Client: The target is the 3-mercaptopyruvate sulfurtransferase SseA from Bacillales: MQDVQQASASGSVVLIDSRYARRYAGLEEPIDAKAGHIPGAVNYFWKDVLNADGRWSGVDALEERFVKLGKDDAIIVYCGSGVSACPNVIALEEAGYTNVKLYSGSWSDWISYEENAVAIGNAEAHKDV

The starting binder is a nanobody: EVQLVESGGGLVQAGGSLRLSCAASGSSVKNQLNGWYRQAPGKQRVVVASIYGNGDQHYSNSVKGRFTISRDNAKNTVYLQMNSLKPEDTAVYYCWLINESDRAYWGQGTQVTVSS

This is the structural model for those sequences.
């Protein structure tokens, strides 16, 4: 959790929110007490590791998906409870990203602390241009 | 009610093998996204492996070539065959399931201890 607080405050580590875009944006939250995302996080929905055929995407497609991230970037991946982030971690490793960690507590842990800020908005508002 | 129950953990010497089982109830494992993660006390959770609805298997770099994930739809069970075990594989292993409605479930875990 402390590494995630530093990443959110500094912007020096890539934070990936693996949840459905409407939860990320703060438009719906069927599970947790607060809607939104960790400030500074970018949204990569975990299900998009699969292609249209329902198969895991090939390496070229995964590299294209993550193309805006530097291969040497420090990356922390989270979701709601630390499970649906797992597909993104594996996909990032397959695409050649070597410094990938899981925030196992994820959104449910983040919002349990009063001092942790929340952000809202769609994925385009947080993507690098 | 979805429940996942892991079994097959235990103590094994380095270089040995174990097969973990994850019996599911309340949801079919068929055509779902299943997997394993592990966590040692005071350590971060480590992703291990995933298996998908069509049976495609994917592994974290730390276990490739040593671990094999599989699924038996008739028994509604997911397996993790762990070979060439190392002390750093020591952890509680949790199986997980993510359904079509983006809901995630995980079990109580099974302890694996690899002695040097």
């Amino acid at each position: 959790m402390q590494d995630v607080q530093q990443a959110s405050a500094s912007g020096s580590v890539v934070l990936i929110d693996s949840r459905y875009a409407r939860r990320y944006a703060g438009l719906e939250e069927p599970i947790d007490a607060k809607a939104g995302h960790i400030p500074g996080a970018v949204n990569y929905f975990w299900k998009d590791v699969l292609n249209a055929d329902g198969r895991w995407s090939g390496v070229d497609a995964l590299e294209e998906r993550f193309v805006k991230l530097g291969k040497d970037d420090a990356i922390i991946v989270y979701c709601g409870s630390g499970v649906s982030a797992c597909p993104n971690v594996i996909a990032l490793e397959e695409a050649g990203y070597t410094n990938v960690k899981l925030y196992s507590g994820s959104w449910s842990d983040w919002i349990s602390y009063e001092e942790n800020a929340v952000a809202i908005g769609n994925a385009e508002a947080h993507k690098d241009v | 009610e979805v429940q996942l129950v892991e079994s097959g953990g235990g103590l094994v010497q380095a270089g040995g093998s174990l097969r973990l089982s994850c019996a599911a109830s309340g949801s079919s494992v068929k055509n779902q996204l299943n997997g394993w993660y592990r966590q040692a006390p005071g350590k971060q959770r480590v992703v291990v492996a995933s298996i998908y609805g069509n049976g495609d298997q994917h592994y974290s770099n730390s276990v490739k070539g040593r671990f094999t994930i599989s699924r038996d739809n008739a028994k509604n069970t997911v397996y993790l065959q762990m070979n060439s075990l190392k002390p750093e594989d020591t952890a509680v292993y949790y199986c997980w399931l993510i359904n079509e409605s983006d809901r995630a479930y995980w079990g109580q875990g099974t302890q694996v201890t690899v002695s040097s």

How does it sit?

Consultant: All structures and outcomes here are computed predictions, not measurements. Numbering runs sequentially along each chain, without an antibody scheme.

The binder's CDR3 lays Trp96 and Ile98 on a nonpolar patch around target Val83 and Pro87, flanked by framework Val47 and Trp106. Binder Leu33 and Asp102 meet target Trp46, while CDR2 faces the target's Leu50 to Trp56 loop.

Client: What does Y52E do?

Consultant: It is predicted to bind better and becomes the parent sequence. In CDR2, tyrosine rests against target Leu50, whereas glutamate lies against target Trp56 and hydrogen-bonds to its backbone. That polar anchor may outweigh the lost packing, including binder Arg103's against target Ile31.

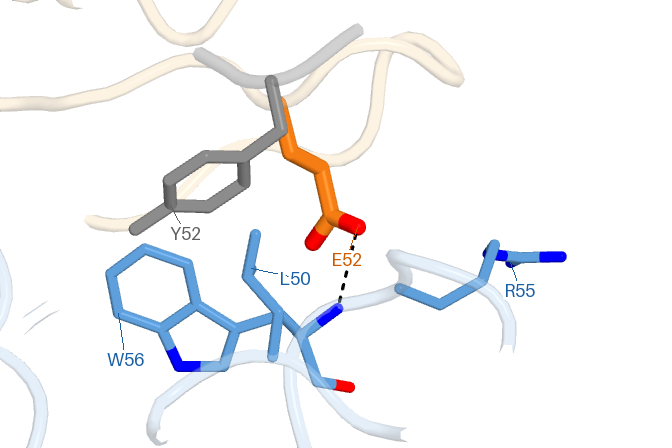
Y52E, with the old side chain gray, the new one orange, and target Leu50, Arg55 and Trp56 blue. Each close-up shows one of several predicted models, with close polar atoms joined by dashes; the description keeps to bonds found in a majority of the models.

Client: And R103W?

Consultant: This variant is predicted to bind far worse. The CDR3 arginine only grazes target Ile31, yet with tryptophan the binder cannot be placed reliably. So slight a contact doesn't explain the loss.

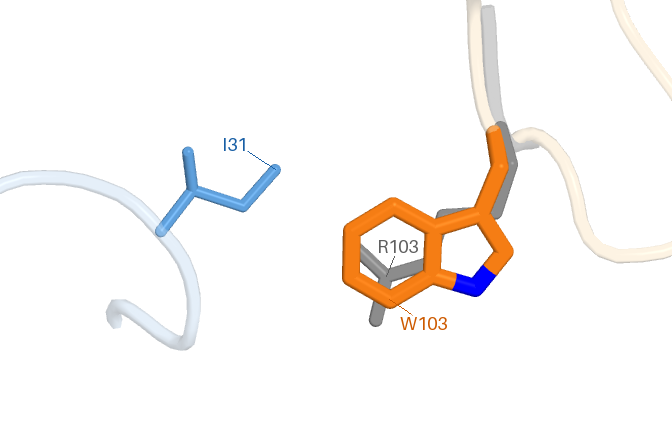
R103W beside target Ile31.

Client: What about D56S/H58L?

Consultant: The pair is predicted to be helpful and joins the parent sequence. Binder position 56 trades a salt bridge with target Arg55 for a backbone hydrogen bond to target Trp56. Leu58 gives up histidine's hydrogen bond to target Glu94 but packs against target Trp56, Ile90 and Glu94, a surface that plausibly suits a nonpolar side chain.

Nearby, binder Ser50 gains contact with target Trp56, binder Glu52 exchanges its backbone anchor for packing against target Arg55, and binder Asn54 bonds to the backbone of target Asp53. Neither edit can be credited alone.

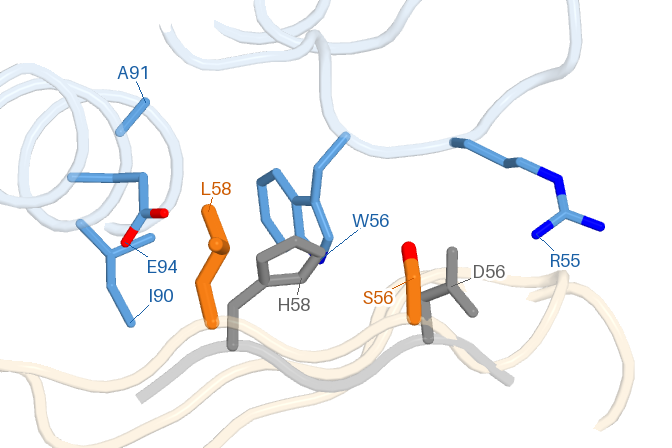
D56S/H58L among target Arg55, Trp56, Ile90 and Glu94.

Client: How does N54D/I98L fare?

Consultant: It is predicted to be very harmful. In the parent sequence, Asn54 holds target Asp53 and Arg55, while Ile98 nestles against target Trp46, Ser84 and Pro87. The variant has no dependable pose, so contacts cannot apportion the blame.

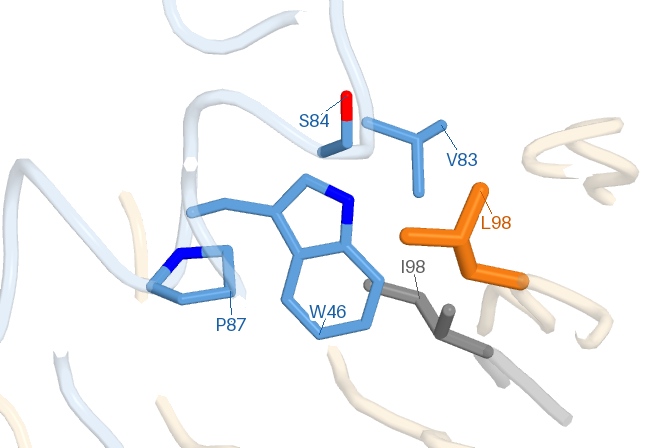
I98L with target Trp46, Val83, Ser84 and Pro87.

Client: And L33N/I51A?

Consultant: This pair is predicted to bind worse. Leu33 in CDR1 spans target Trp46, Trp56 and Pro87, but asparagine keeps only Trp46. Binder Ile51 merely brushes target Trp56, and alanine makes no lasting contact. A polar amide probably suits those rings poorly, though shrinking position 51 could also matter.

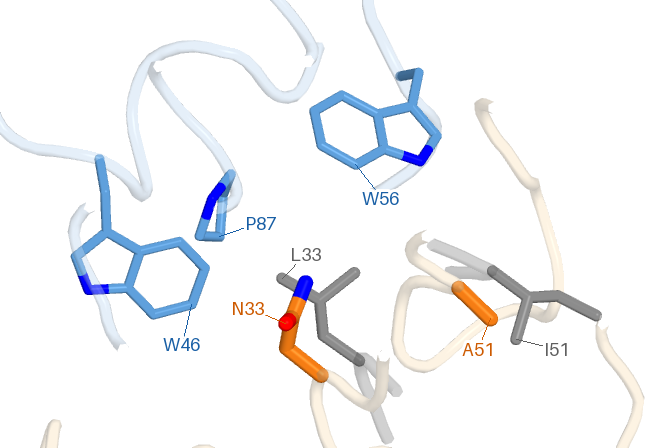
L33N/I51A near target Trp46, Trp56 and Pro87.

Client: What happens with I98M?

Consultant: It is predicted to bind far worse. Isoleucine's fit against target Trp46, Ser84 and Pro87 gives way to an uncertain placement of the binder. Methionine is also nonpolar, which suggests that isoleucine's compact, branched shape matters.

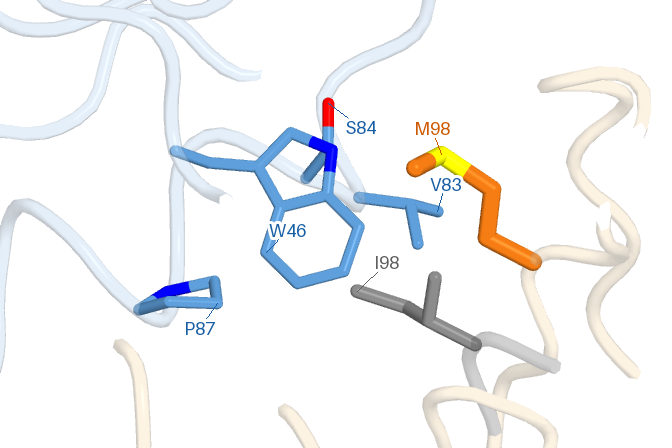
I98M with target Trp46, Val83, Ser84 and Pro87.

Client: And Q57N?

Consultant: The edit is predicted to be harmless, with no gain, so it isn't kept. Either amide at this CDR2 position only skims target Trp56.

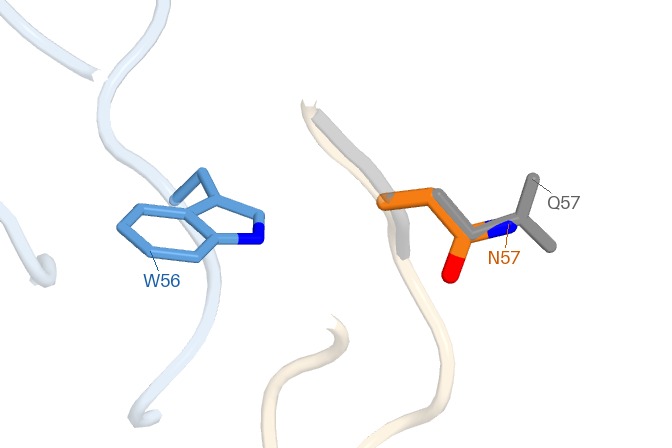
Q57N beside target Trp56.

Client: What about E100R?

Consultant: Predicted binding is about the same, and the parent sequence stands. This CDR3 position hardly reaches target Lys47 with either charge, which may be why the reversal matters little.

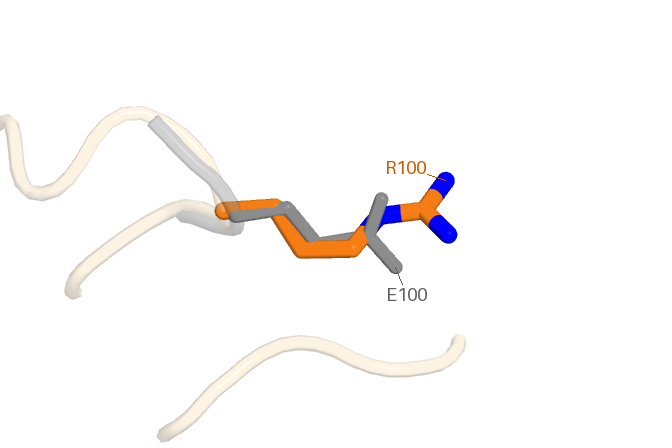
E100R, with no target residue close enough to draw.

Client: What does Q57S do?

Consultant: It is predicted to bind better and is carried forward. Serine, like glutamine, only skims target Trp56, so its own contacts don't explain the gain. The differences appear in CDR3: Ile98 picks up target Val83, and Asp102 leaves a salt bridge with target Lys47 to pack against target Phe45 and hydrogen-bond to target Trp46. The benefit may therefore be indirect.

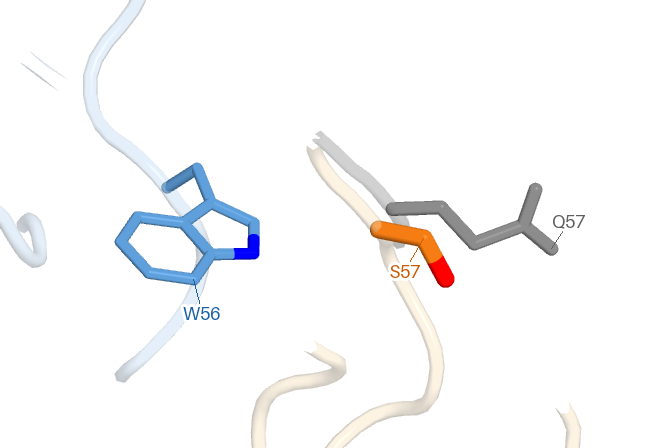
Q57S beside target Trp56.

Client: And N54D/I98L on this parent sequence?

Consultant: It is again predicted to bind far worse. Asp54 forms a salt bridge with target Arg55 but loses the bond to target Asp53's backbone, and binder Glu52 loses its own bridge to that arginine. Leu98 touches the same residues as isoleucine, yet binder Asp102 lets go of target Trp46. Competition between the CDR2 acids or altered CDR3 shape could be responsible.

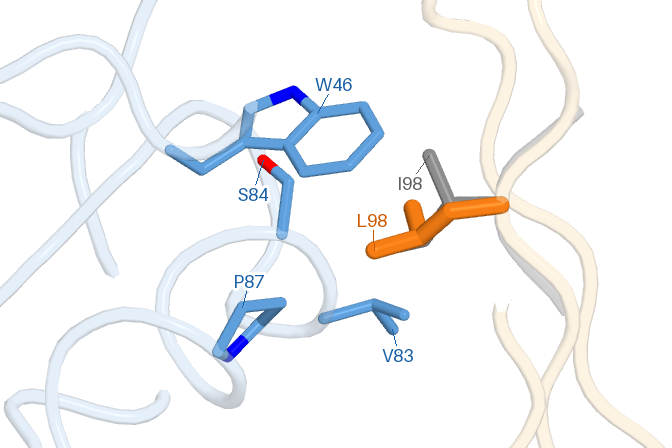
I98L with target Trp46, Val83, Ser84 and Pro87.

Client: How about E100L?

Consultant: This edit is predicted to be harmless but isn't adopted. Leucine's backbone gains a hydrogen bond to target Lys47, which glutamate scarcely reaches, without evident benefit. The side chain here seems to matter little.

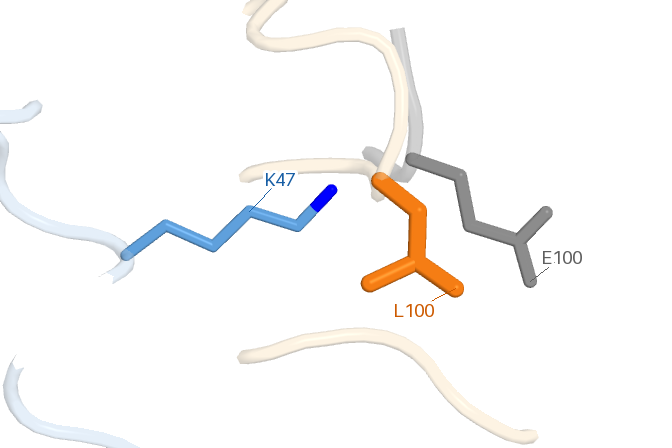
E100L beside target Lys47.

Client: And S50G?

Consultant: The variant is predicted to bind about as well, so Ser50 stays. Serine rests against target Trp56, while glycine only grazes target Trp56 and Ile90. That small CDR2 contact appears dispensable.

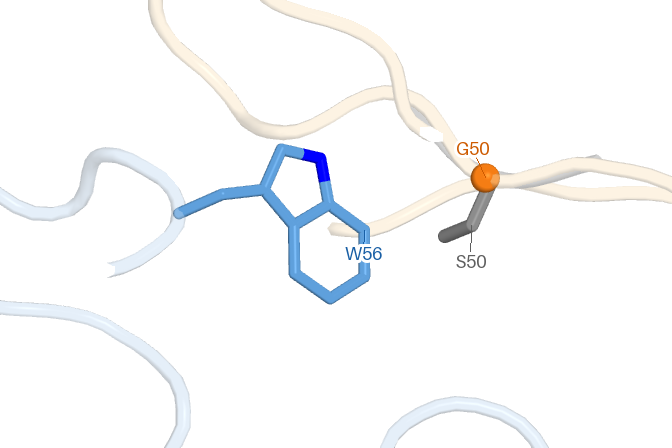
S50G beside target Trp56.

Client: What about L33V/S50G?

Consultant: Together they are predicted to be harmless, leaving the parent sequence unchanged. Gly50 again makes only glancing contact. Val33 loses target Pro87 but retains target Trp46 and Trp56. Compared with asparagine earlier, this suggests that nonpolar contact with both rings is useful, although neither edit at 33 appears alone.

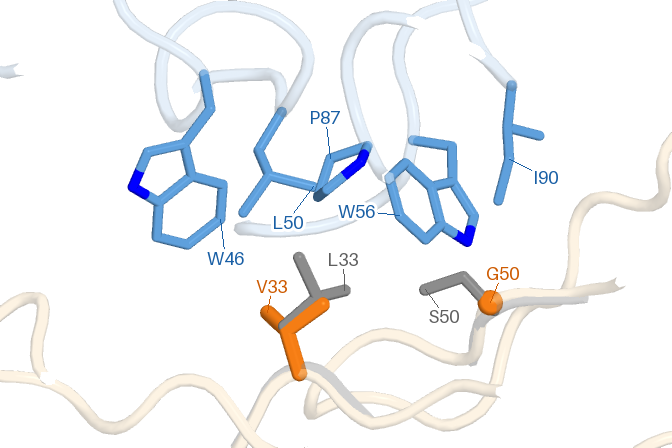
L33V/S50G among target Trp46, Trp56, Pro87 and Ile90.

Client: What does G53P do?

Consultant: It is predicted to be very harmful. The CDR2 glycine has no stable target contact, and proline just brushes target Gly54. Farther away, binder Asp102 loses its packing with target Phe45 and its bond to target Trp46, pairing with target Lys47 instead. Proline may forbid a backbone shape that glycine allows.

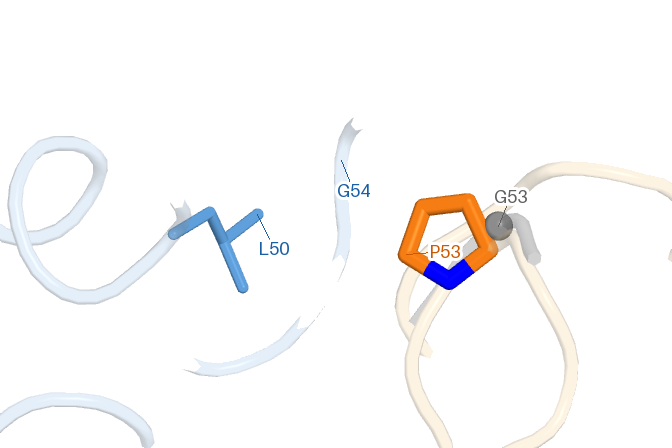
G53P near target Leu50 and Gly54.

Client: And S56Y/L58M?

Consultant: The variant is predicted to bind worse. Tyr56 keeps the backbone bond to target Trp56 and adds packing against target Arg55, while Met58 meets the same residues as leucine. However, binder Glu52 loses its salt bridge with that arginine. The bulky ring may disturb the pairing, though methionine could contribute to the loss.

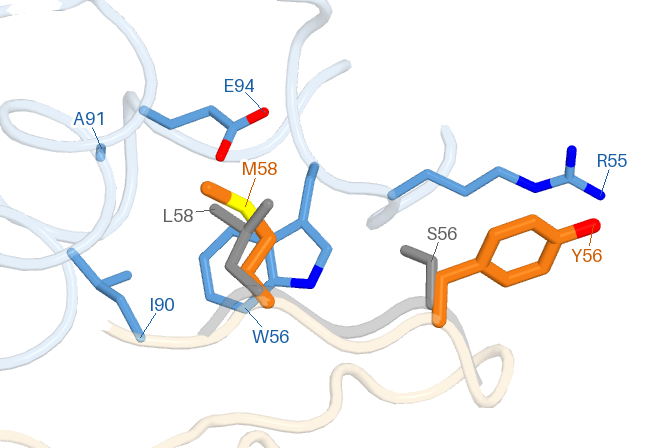
S56Y/L58M among target Arg55, Trp56, Ile90 and Glu94.

Client: How does N54Q/I98S fare?

Consultant: It is predicted to bind far worse. Gln54 rests against target Gly54 in place of target Asp53 and Arg55. Ser98 scarcely reaches target Val83 and Ser84 and loses target Trp46 and Pro87. Binder Trp96 also leaves that proline, and the Glu52 salt bridge goes. A small polar residue probably underfills the patch, but both loops carry edits.

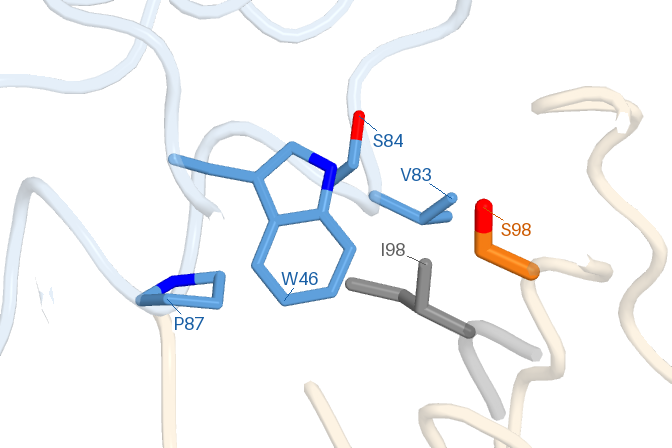
I98S with target Trp46, Val83, Ser84 and Pro87.

Client: What about S56T/I98G?

Consultant: This pair is predicted to be very harmful. No trustworthy pose emerges, so the fate of position 56's backbone bond is unknown. Glycine removes the side chain that fits against target Trp46, Val83, Ser84 and Pro87, a plausible cause that cannot be separated from threonine's effect.

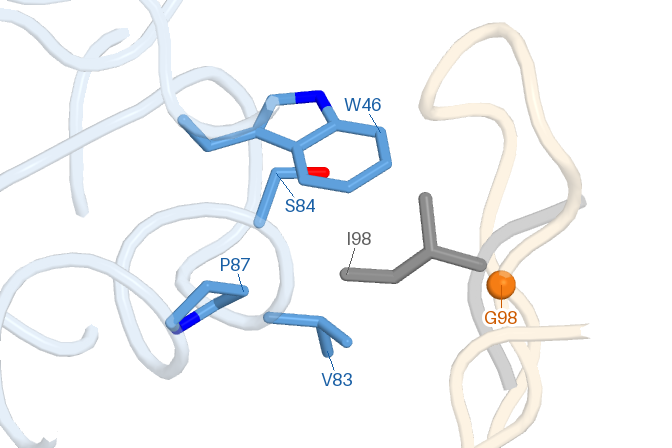
I98G laid onto the earlier design's pose, with target Trp46, Val83, Ser84 and Pro87.

Client: And E52Q?

Consultant: It is predicted to bind far worse. Glutamine still lies against target Arg55 and Trp56 but cannot form glutamate's salt bridge with the arginine. Binder Asp102 also loses its bond to target Trp46. Since the two side chains are similar in size, charge is the likely difference.

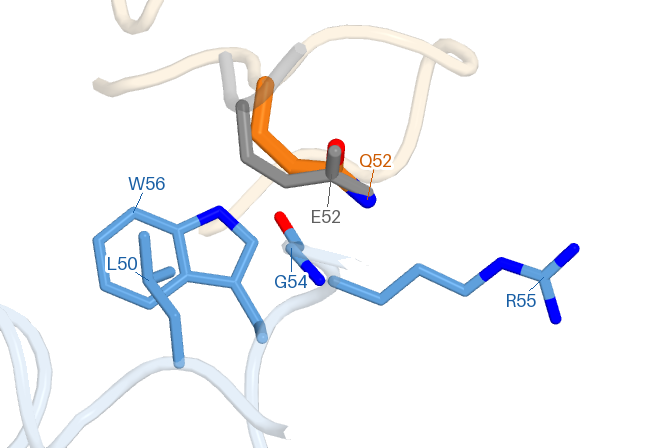
E52Q near target Leu50, Gly54, Arg55 and Trp56.

Client: Which design comes out best?

Consultant: The one carrying Y52E/D56S/Q57S/H58L is predicted to bind far better than the start, with a confidently modelled interface: EVQLVESGGGLVQAGGSLRLSCAASGSSVKNQLNGWYRQAPGKQRVVVASIEGNGSSLYSNSVKGRFTISRDNAKNTVYLQMNSLKPEDTAVYYCWLINESDRAYWGQGTQVTVSS

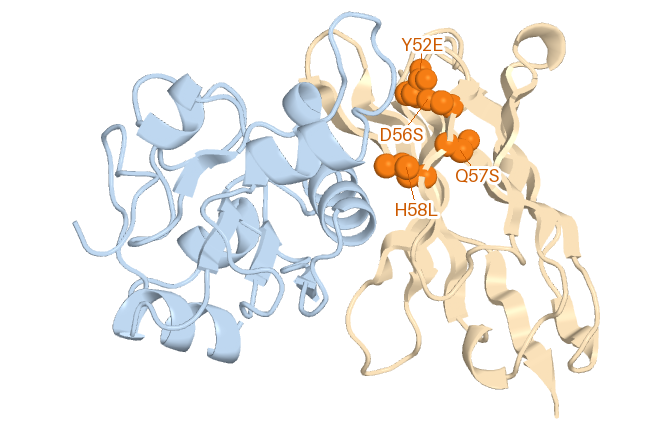
The final complex, with the target pale blue, the binder pale orange and the changed side chains as orange spheres.

Client: So what does this target want from a binder?

Consultant: The predictions favor nonpolar cover over target Trp46, Val83 and Pro87, with binder Ile98 supported by Trp96 and by leucine or valine at 33. Framework Arg45, Val47 and Trp106 extend the interface, though no variant probes them.

Around target Arg55 and Trp56, they favor a CDR2 with negatively charged Glu52, flexible Gly53, hydrogen-bonding Asn54, small serines at 56 and 57, and nonpolar Leu58. Binder positions 50 and 100 tolerate the edits tried.

They disfavor neutral glutamine at 52, proline at 53 and tryptophan at 103. Replacing Ile98 looks especially risky: every variant that does so, alone or with another edit, is predicted to bind far worse.